# Designing a minibinder against a thioredoxin

A tryptophan stands out at this site, its broad ring lying just ahead of a Cys-Gly-Pro-Cys motif. It belongs to the target, a thiol-disulfide isomerase/thioredoxin. The binder is a three-helix protein of 65 residues. All structures and binding effects described here are computed predictions rather than measurements.

Target sequence: MSFRRTTFAVAALLLAATACSSGQQASESRQGQTGFVSGNGRVASFPPGERTAAPDFGGTTLDGKPWKLADAAGKVVVLNVWGSWCGPCREEAPAFGEAATELGSSVQFIGLNTRDLDTAAPKRFVEVFKIPYPSVYDPQGKLLLKFRGQKISASSIPSTLVIDKDGKVASRVLGPVTKQTLLGMVKDAG

Starting binder: DDDDDDDDEDERLVKEFEKVQKEVKRQGYQNNPEFYRFLRRYLGDGADPRGMLAAMEEFLRLNRR

Each mutant is made from the best design so far, and its mutations are carried forward only where stated.

## The binder's helices and the loop before helix 3

With lysine 25 to tyrosine and tyrosine 36 to tryptophan in place, the binder is predicted to underperform the starting design. Its Lys25, in helix 1, originally grazes target Leu117, while Tyr36, in helix 2, hydrogen-bonds to target Asp118 and rests on Ala121. The mutant cannot be placed reliably on the target. Added bulk may be responsible, but neither mutation is tested alone.

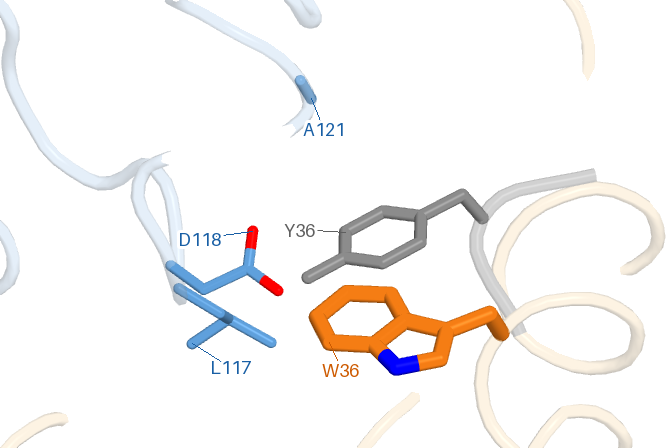
Tyrosine 36 to tryptophan, with the old side chain gray, the new one orange, and target Leu117, Asp118 and Ala121 blue. Dashes in these pictures mark polar contacts in a single prediction; the description keeps to bonds found in a majority of the models.

As for phenylalanine 17 to leucine with tyrosine 36 to serine, predicted binding ends up worse. The binder gives up the rings that lie against target Arg115 and Ala121, and no convincing bound arrangement emerges. Smaller side chains plausibly leave one or both surfaces uncovered.

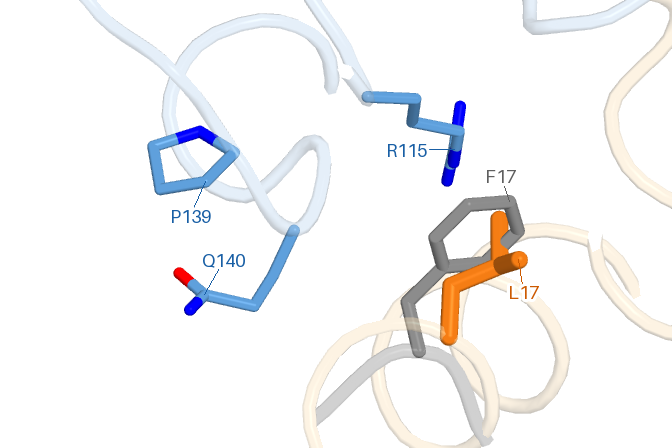
Phenylalanine 17 to leucine, laid onto the earlier design's pose, near target Arg115, Pro139 and Gln140.

Versus the starting design, valine 14 to alanine is predicted to bind worse. Binder Val14, in helix 1, nestles against target Gln140, Gly141, Lys142 and Leu145, whereas the alanine mutant has no dependable placement. This single change suggests that a methyl group is too small for the patch.

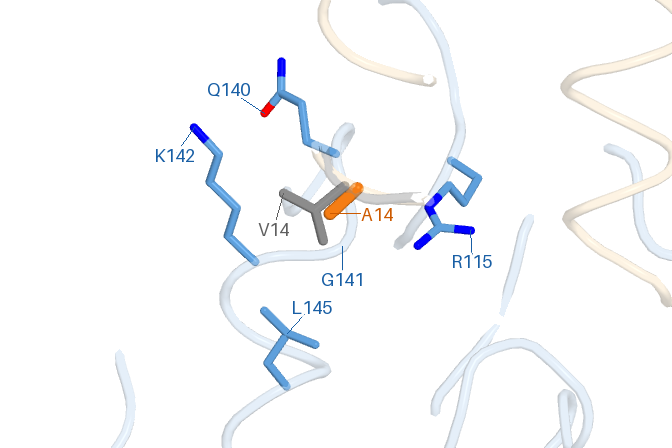
Valine 14 to alanine beside target Gln140, Gly141, Lys142 and Leu145.

The expected effect on affinity of alanine 47 to valine with glutamate 57 to arginine is detrimental. Binder Ala47, in the loop before helix 3, sits against target Cys86 and Pro88, while Glu57 has no lasting partner on the target. The mutant's geometry is uncertain, so an awkward branched side chain and a charge reversal both remain possible causes.

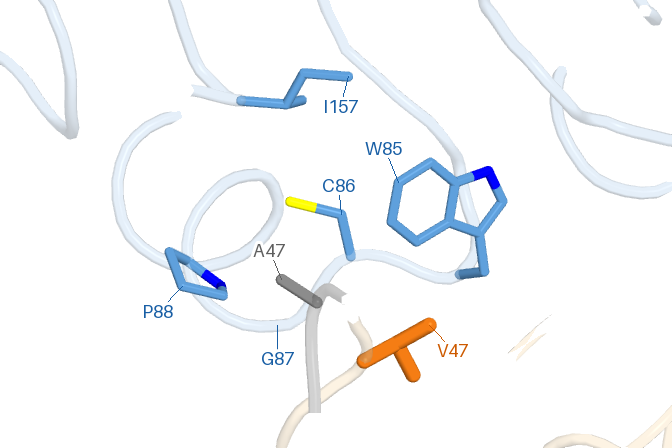
Alanine 47 to valine, laid onto the earlier design's pose, near target Trp85, Cys86 and Pro88.

Following aspartate 10 to asparagine and valine 14 to isoleucine, the modelled complex is less stable. Binder Asp10 starts against target Ser153, and Val14 against the patch around Gly141. Isoleucine may overfill that patch, or the lost charge may matter, but there is no trustworthy mutant structure to decide between them.

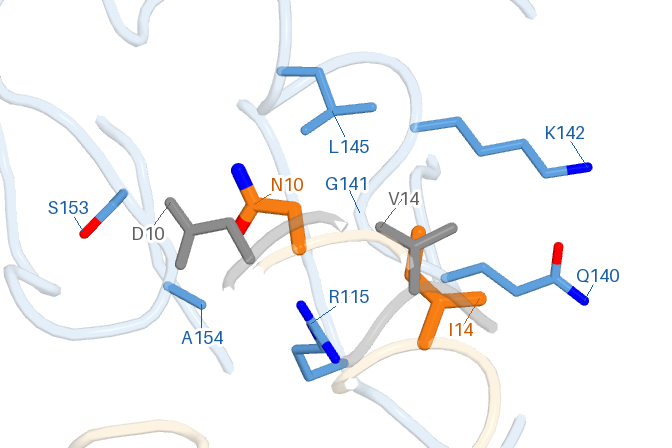
Valine 14 to isoleucine and aspartate 10 to asparagine, with target Gln140, Gly141, Leu145 and Ser153.

## Around target Trp85

In the alanine 47 to methionine mutant, the binder's predicted hold is about unchanged. Methionine lies on target Trp85, where alanine meets Cys86 and Pro88. Elsewhere, binder Glu11 gains packing on target Arg148, and binder Val24 loses it on target Leu117. These exchanges seem to cancel, and the mutation is not kept.

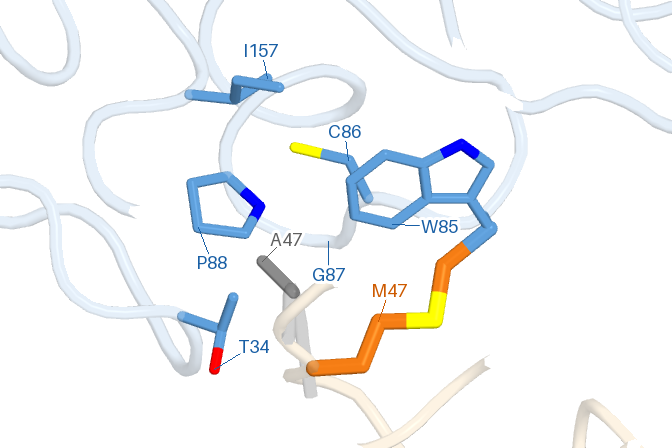
Alanine 47 to methionine beside target Trp85, Cys86 and Pro88.

With alanine 47 to glycine and aspartate 48 to glutamate in place, the binder is predicted to roughly match the starting design. Gly47 trades alanine's packing for a hydrogen bond between its backbone and that of target Trp85, perhaps an even exchange. Either acid at binder position 48 only brushes Trp85. The starting design stays.

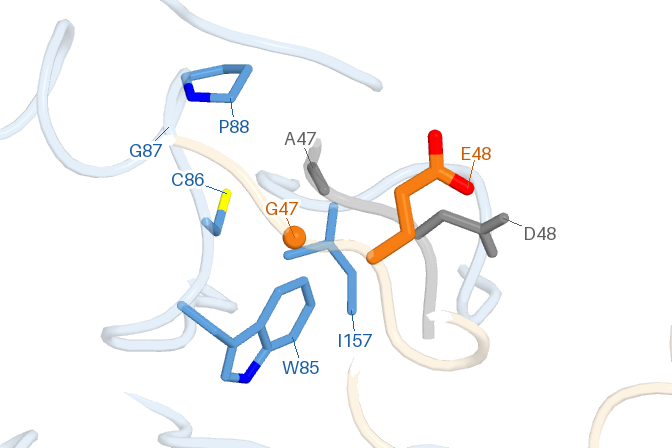
Alanine 47 to glycine and aspartate 48 to glutamate near target Trp85, Cys86 and Pro88.

As for aspartate 7 to glutamate with methionine 52 to histidine, predicted binding ends up far better. In helix 3, His52 keeps methionine's contact with target Trp85 and also reaches Arg115. A flat, polar ring plausibly suits both neighbours. Binder Pro49 also gains contact with target Ser155.

There are losses too: Glu7 lacks aspartate's salt bridge to target Arg148, binder Tyr36 loses its hydrogen bond to target Asp118, and binder Ala47 leaves target Pro88. The contacts point toward histidine, but the credit belongs to the pair, and both are carried forward.

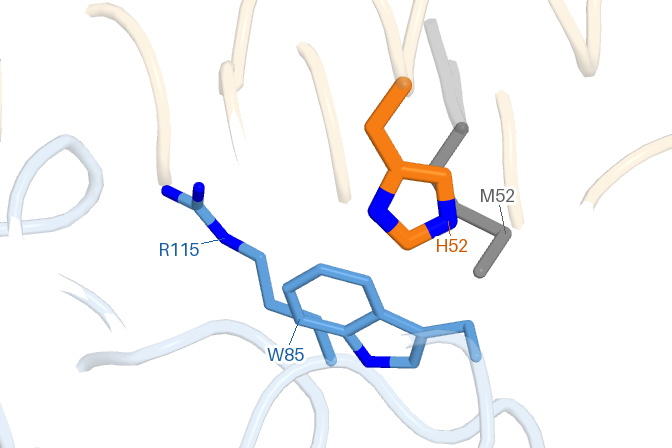
Methionine 52 to histidine with target Trp85 and Arg115.

Versus the best design so far, arginine 40 to lysine with alanine 47 to methionine is predicted to bind better. Binder Arg40, in helix 2, lies near the similarly positive target Arg90, while Lys40 makes no persistent contact here, which may ease repulsion. Met47 turns alanine's glancing touches into packing on target Trp85, Cys86 and Pro88. Its backbone hydrogen-bonds to target Arg115, and binder His52 now bonds to that arginine too.

Both mutations are kept. Since methionine alone makes little difference in the starting design, the gain may come from Lys40, from methionine's new surroundings, or from both.

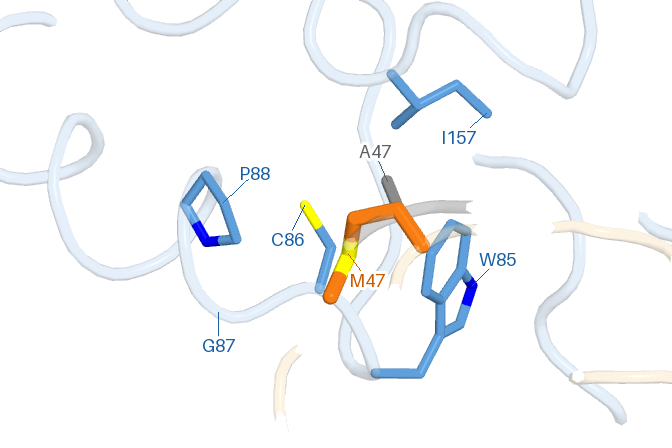
Alanine 47 to methionine among target Trp85, Cys86, Pro88 and Ile157.

## Target Arg115 and the surrounding loops

The expected effect on affinity of glutamate 7 to leucine with glutamine 21 to tyrosine is strongly detrimental. In the best design so far, Glu7 has a backbone hydrogen bond to target Arg148. Binder Gln21 rests on target Leu117 and hydrogen-bonds to Gln140 and the backbone of Pro139. The mutant finds no reliable fit, perhaps because a rigid tyrosine cannot reproduce the bonds of a slim amide, though Leu7 may contribute.

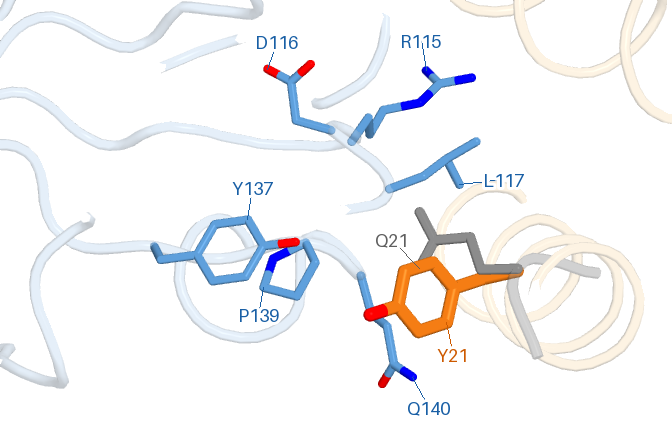
Glutamine 21 to tyrosine near target Leu117, Pro139 and Gln140.

Following phenylalanine 17 to tryptophan and aspartate 48 to glutamate, the modelled complex is much less stable. Binder Phe17 lies against target Arg115, which Asp48 only skims, and the mutant's contacts cannot be assigned with confidence. Glu48 is tolerated in the earlier pairing with glycine, so the larger ring is the likelier cause.

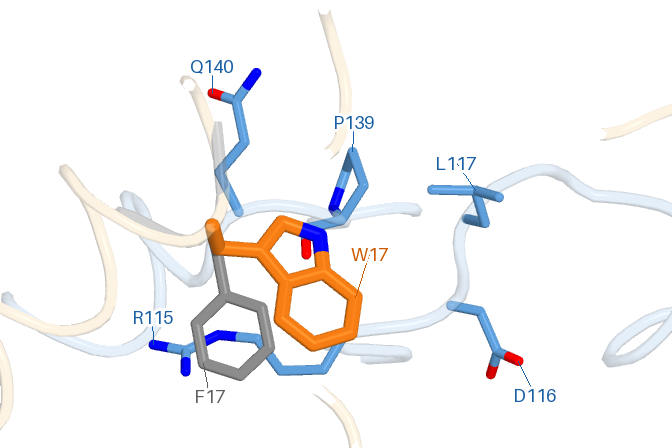
Phenylalanine 17 to tryptophan near target Arg115, Leu117 and Gln140.

In the methionine 47 to phenylalanine mutant, the binder's predicted hold is far weaker. The ring still meets target Trp85, Cys86 and Pro88, and binder Met56 gains contact with target Leu117. However, the binder loses the His52 hydrogen bond to target Arg115, along with the packing of Pro49 on target Ser155 and Gln30 on target Leu117. A stiff ring apparently unsettles contacts that flexible methionine permits.

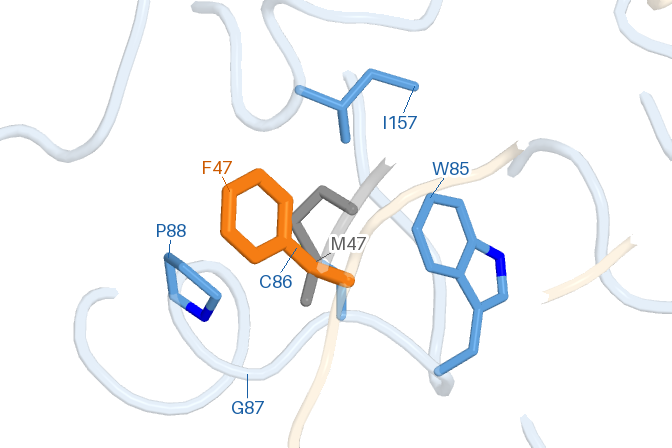
Methionine 47 to phenylalanine beside target Trp85, Cys86 and Pro88.

With phenylalanine 35 to leucine and proline 49 to asparagine in place, the binder is predicted to fall far short of the best design so far. Its Phe35 covers target Leu117, and Pro49 meets target Ala154 and Ser155. No clear binding mode remains after the changes. Reduced nonpolar contact or a looser start to helix 3 could explain this.

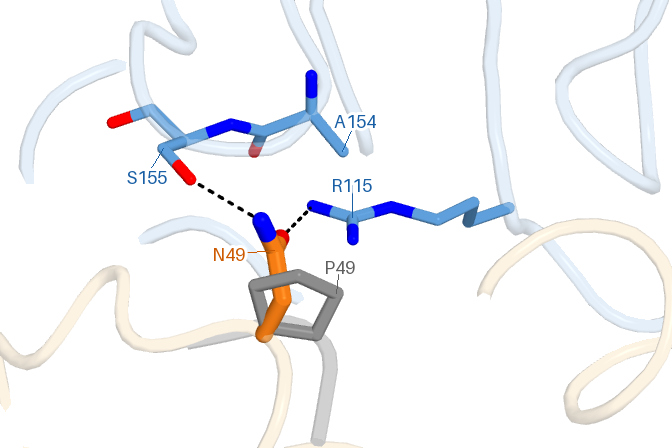
Proline 49 to asparagine with target Arg115, Ala154 and Ser155.

As for glutamine 30 to methionine with proline 49 to glutamate, predicted binding ends up far worse. Binder loop residue 30 keeps target Leu117 and adds Asp118. Glu49 keeps target Ala154, loses Ser155, and gains Trp85 and a salt bridge to Arg115.

The binder also shifts. Its Asp10 and Gln21 find new hydrogen bonds to the target backbone, but Gln21 loses its bond to target Pro139, Val24 leaves target Leu117, and Met47 leaves target Cys86. The new contacts seemingly cannot make up for the displaced fit.

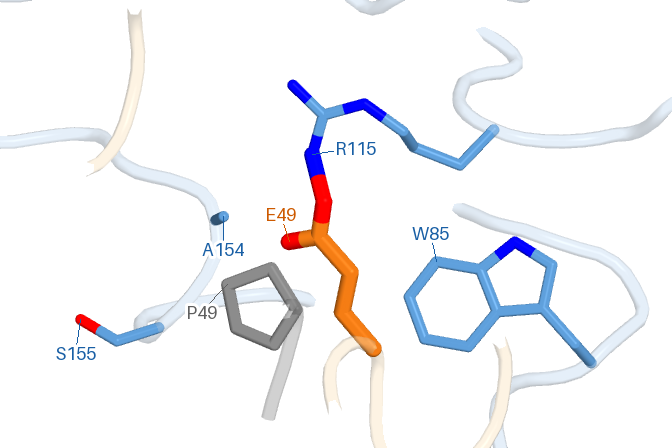
Proline 49 to glutamate with target Trp85, Arg115, Ala154 and Ser155.

## Along target Leu117 and Gln140

Versus the best design so far, valine 24 to leucine is predicted to bind better. Both side chains reach from helix 1 to target Leu117, but the longer leucine may seat the region more favorably. Binder Gln21 gains packing on target Pro139, and binder Asn31 gains a backbone hydrogen bond to target Asp118 and contact with Ala120, although binder Gln30 leaves Leu117. Leu24 is carried forward.

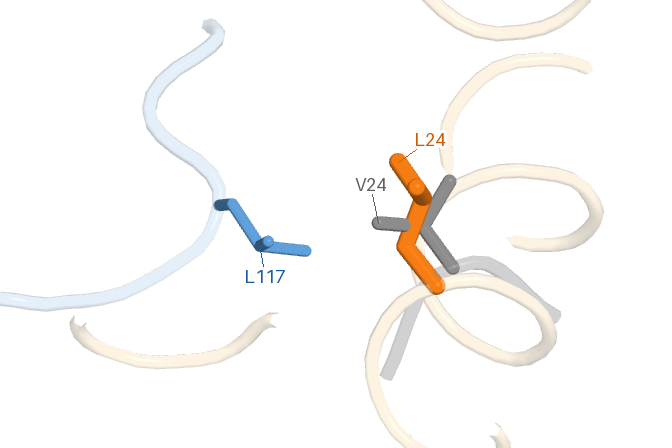
Valine 24 to leucine beside target Leu117.

The expected effect on affinity of glutamate 18 to glycine with leucine 39 to isoleucine is beneficial. Binder Glu18 lies on target Gln140 and forms a salt bridge with Lys142, whereas glycine hardly reaches Gln140. In helix 2, Ile39 grazes target Trp85, where leucine has no regular contact. Binder Gln21 also loses its hydrogen bond to target Gln140. These contacts do not explain the gain. Both mutations are kept.

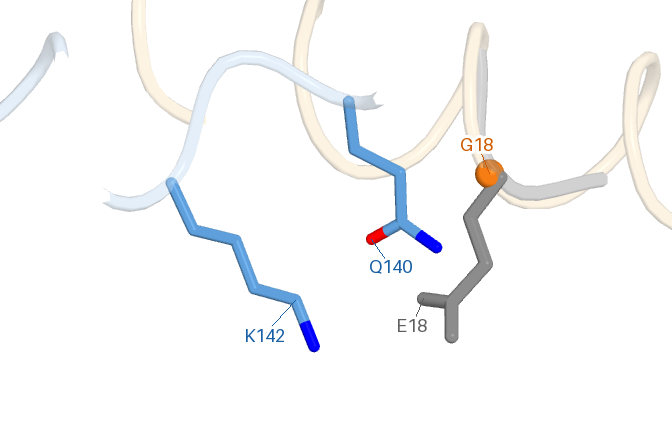
Glutamate 18 to glycine near target Gln140 and Lys142.

## The whole interface

The best design overall carries Glu7, Gly18, Leu24, Ile39, Lys40, Met47 and His52. It is predicted to bind far better than the start, with a confidently modelled interface.

Final binder: DDDDDDEDEDERLVKEFGKVQKELKRQGYQNNPEFYRFIKRYLGDGMDPRGHLAAMEEFLRLNRR

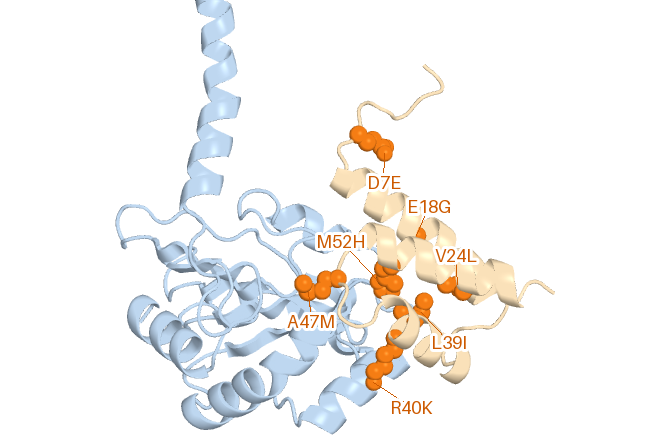
The whole final complex, with the target pale blue, the binder pale orange, and side chains that differ from the start as orange spheres.

Around target Trp85 and Arg115, the predictions favor a binder that combines flexible Met47, a compact hydrogen-bonding ring at His52, and Phe17, with Pro49 against target Ala154 and Ser155. Around target Leu117, they favor nonpolar Leu24 and Phe35, with the Gln21 amide bonding to the backbone of target Pro139. The binder also retains Val14 in the patch around target Gly141, Tyr36 bonded to target Asp118, and acidic Glu11 paired with target Arg148. Its Lys40 lies near target Arg90 in the final model, so some repulsion may remain.

The predictions most directly disfavor alanine at binder position 14 and phenylalanine at 47. Paired mutations also argue, less specifically, against replacing Phe17, Gln21, Phe35, Tyr36 or Pro49. Overall, they favor side chains sized to preserve the surrounding fit over extra bulk or extra salt bridges.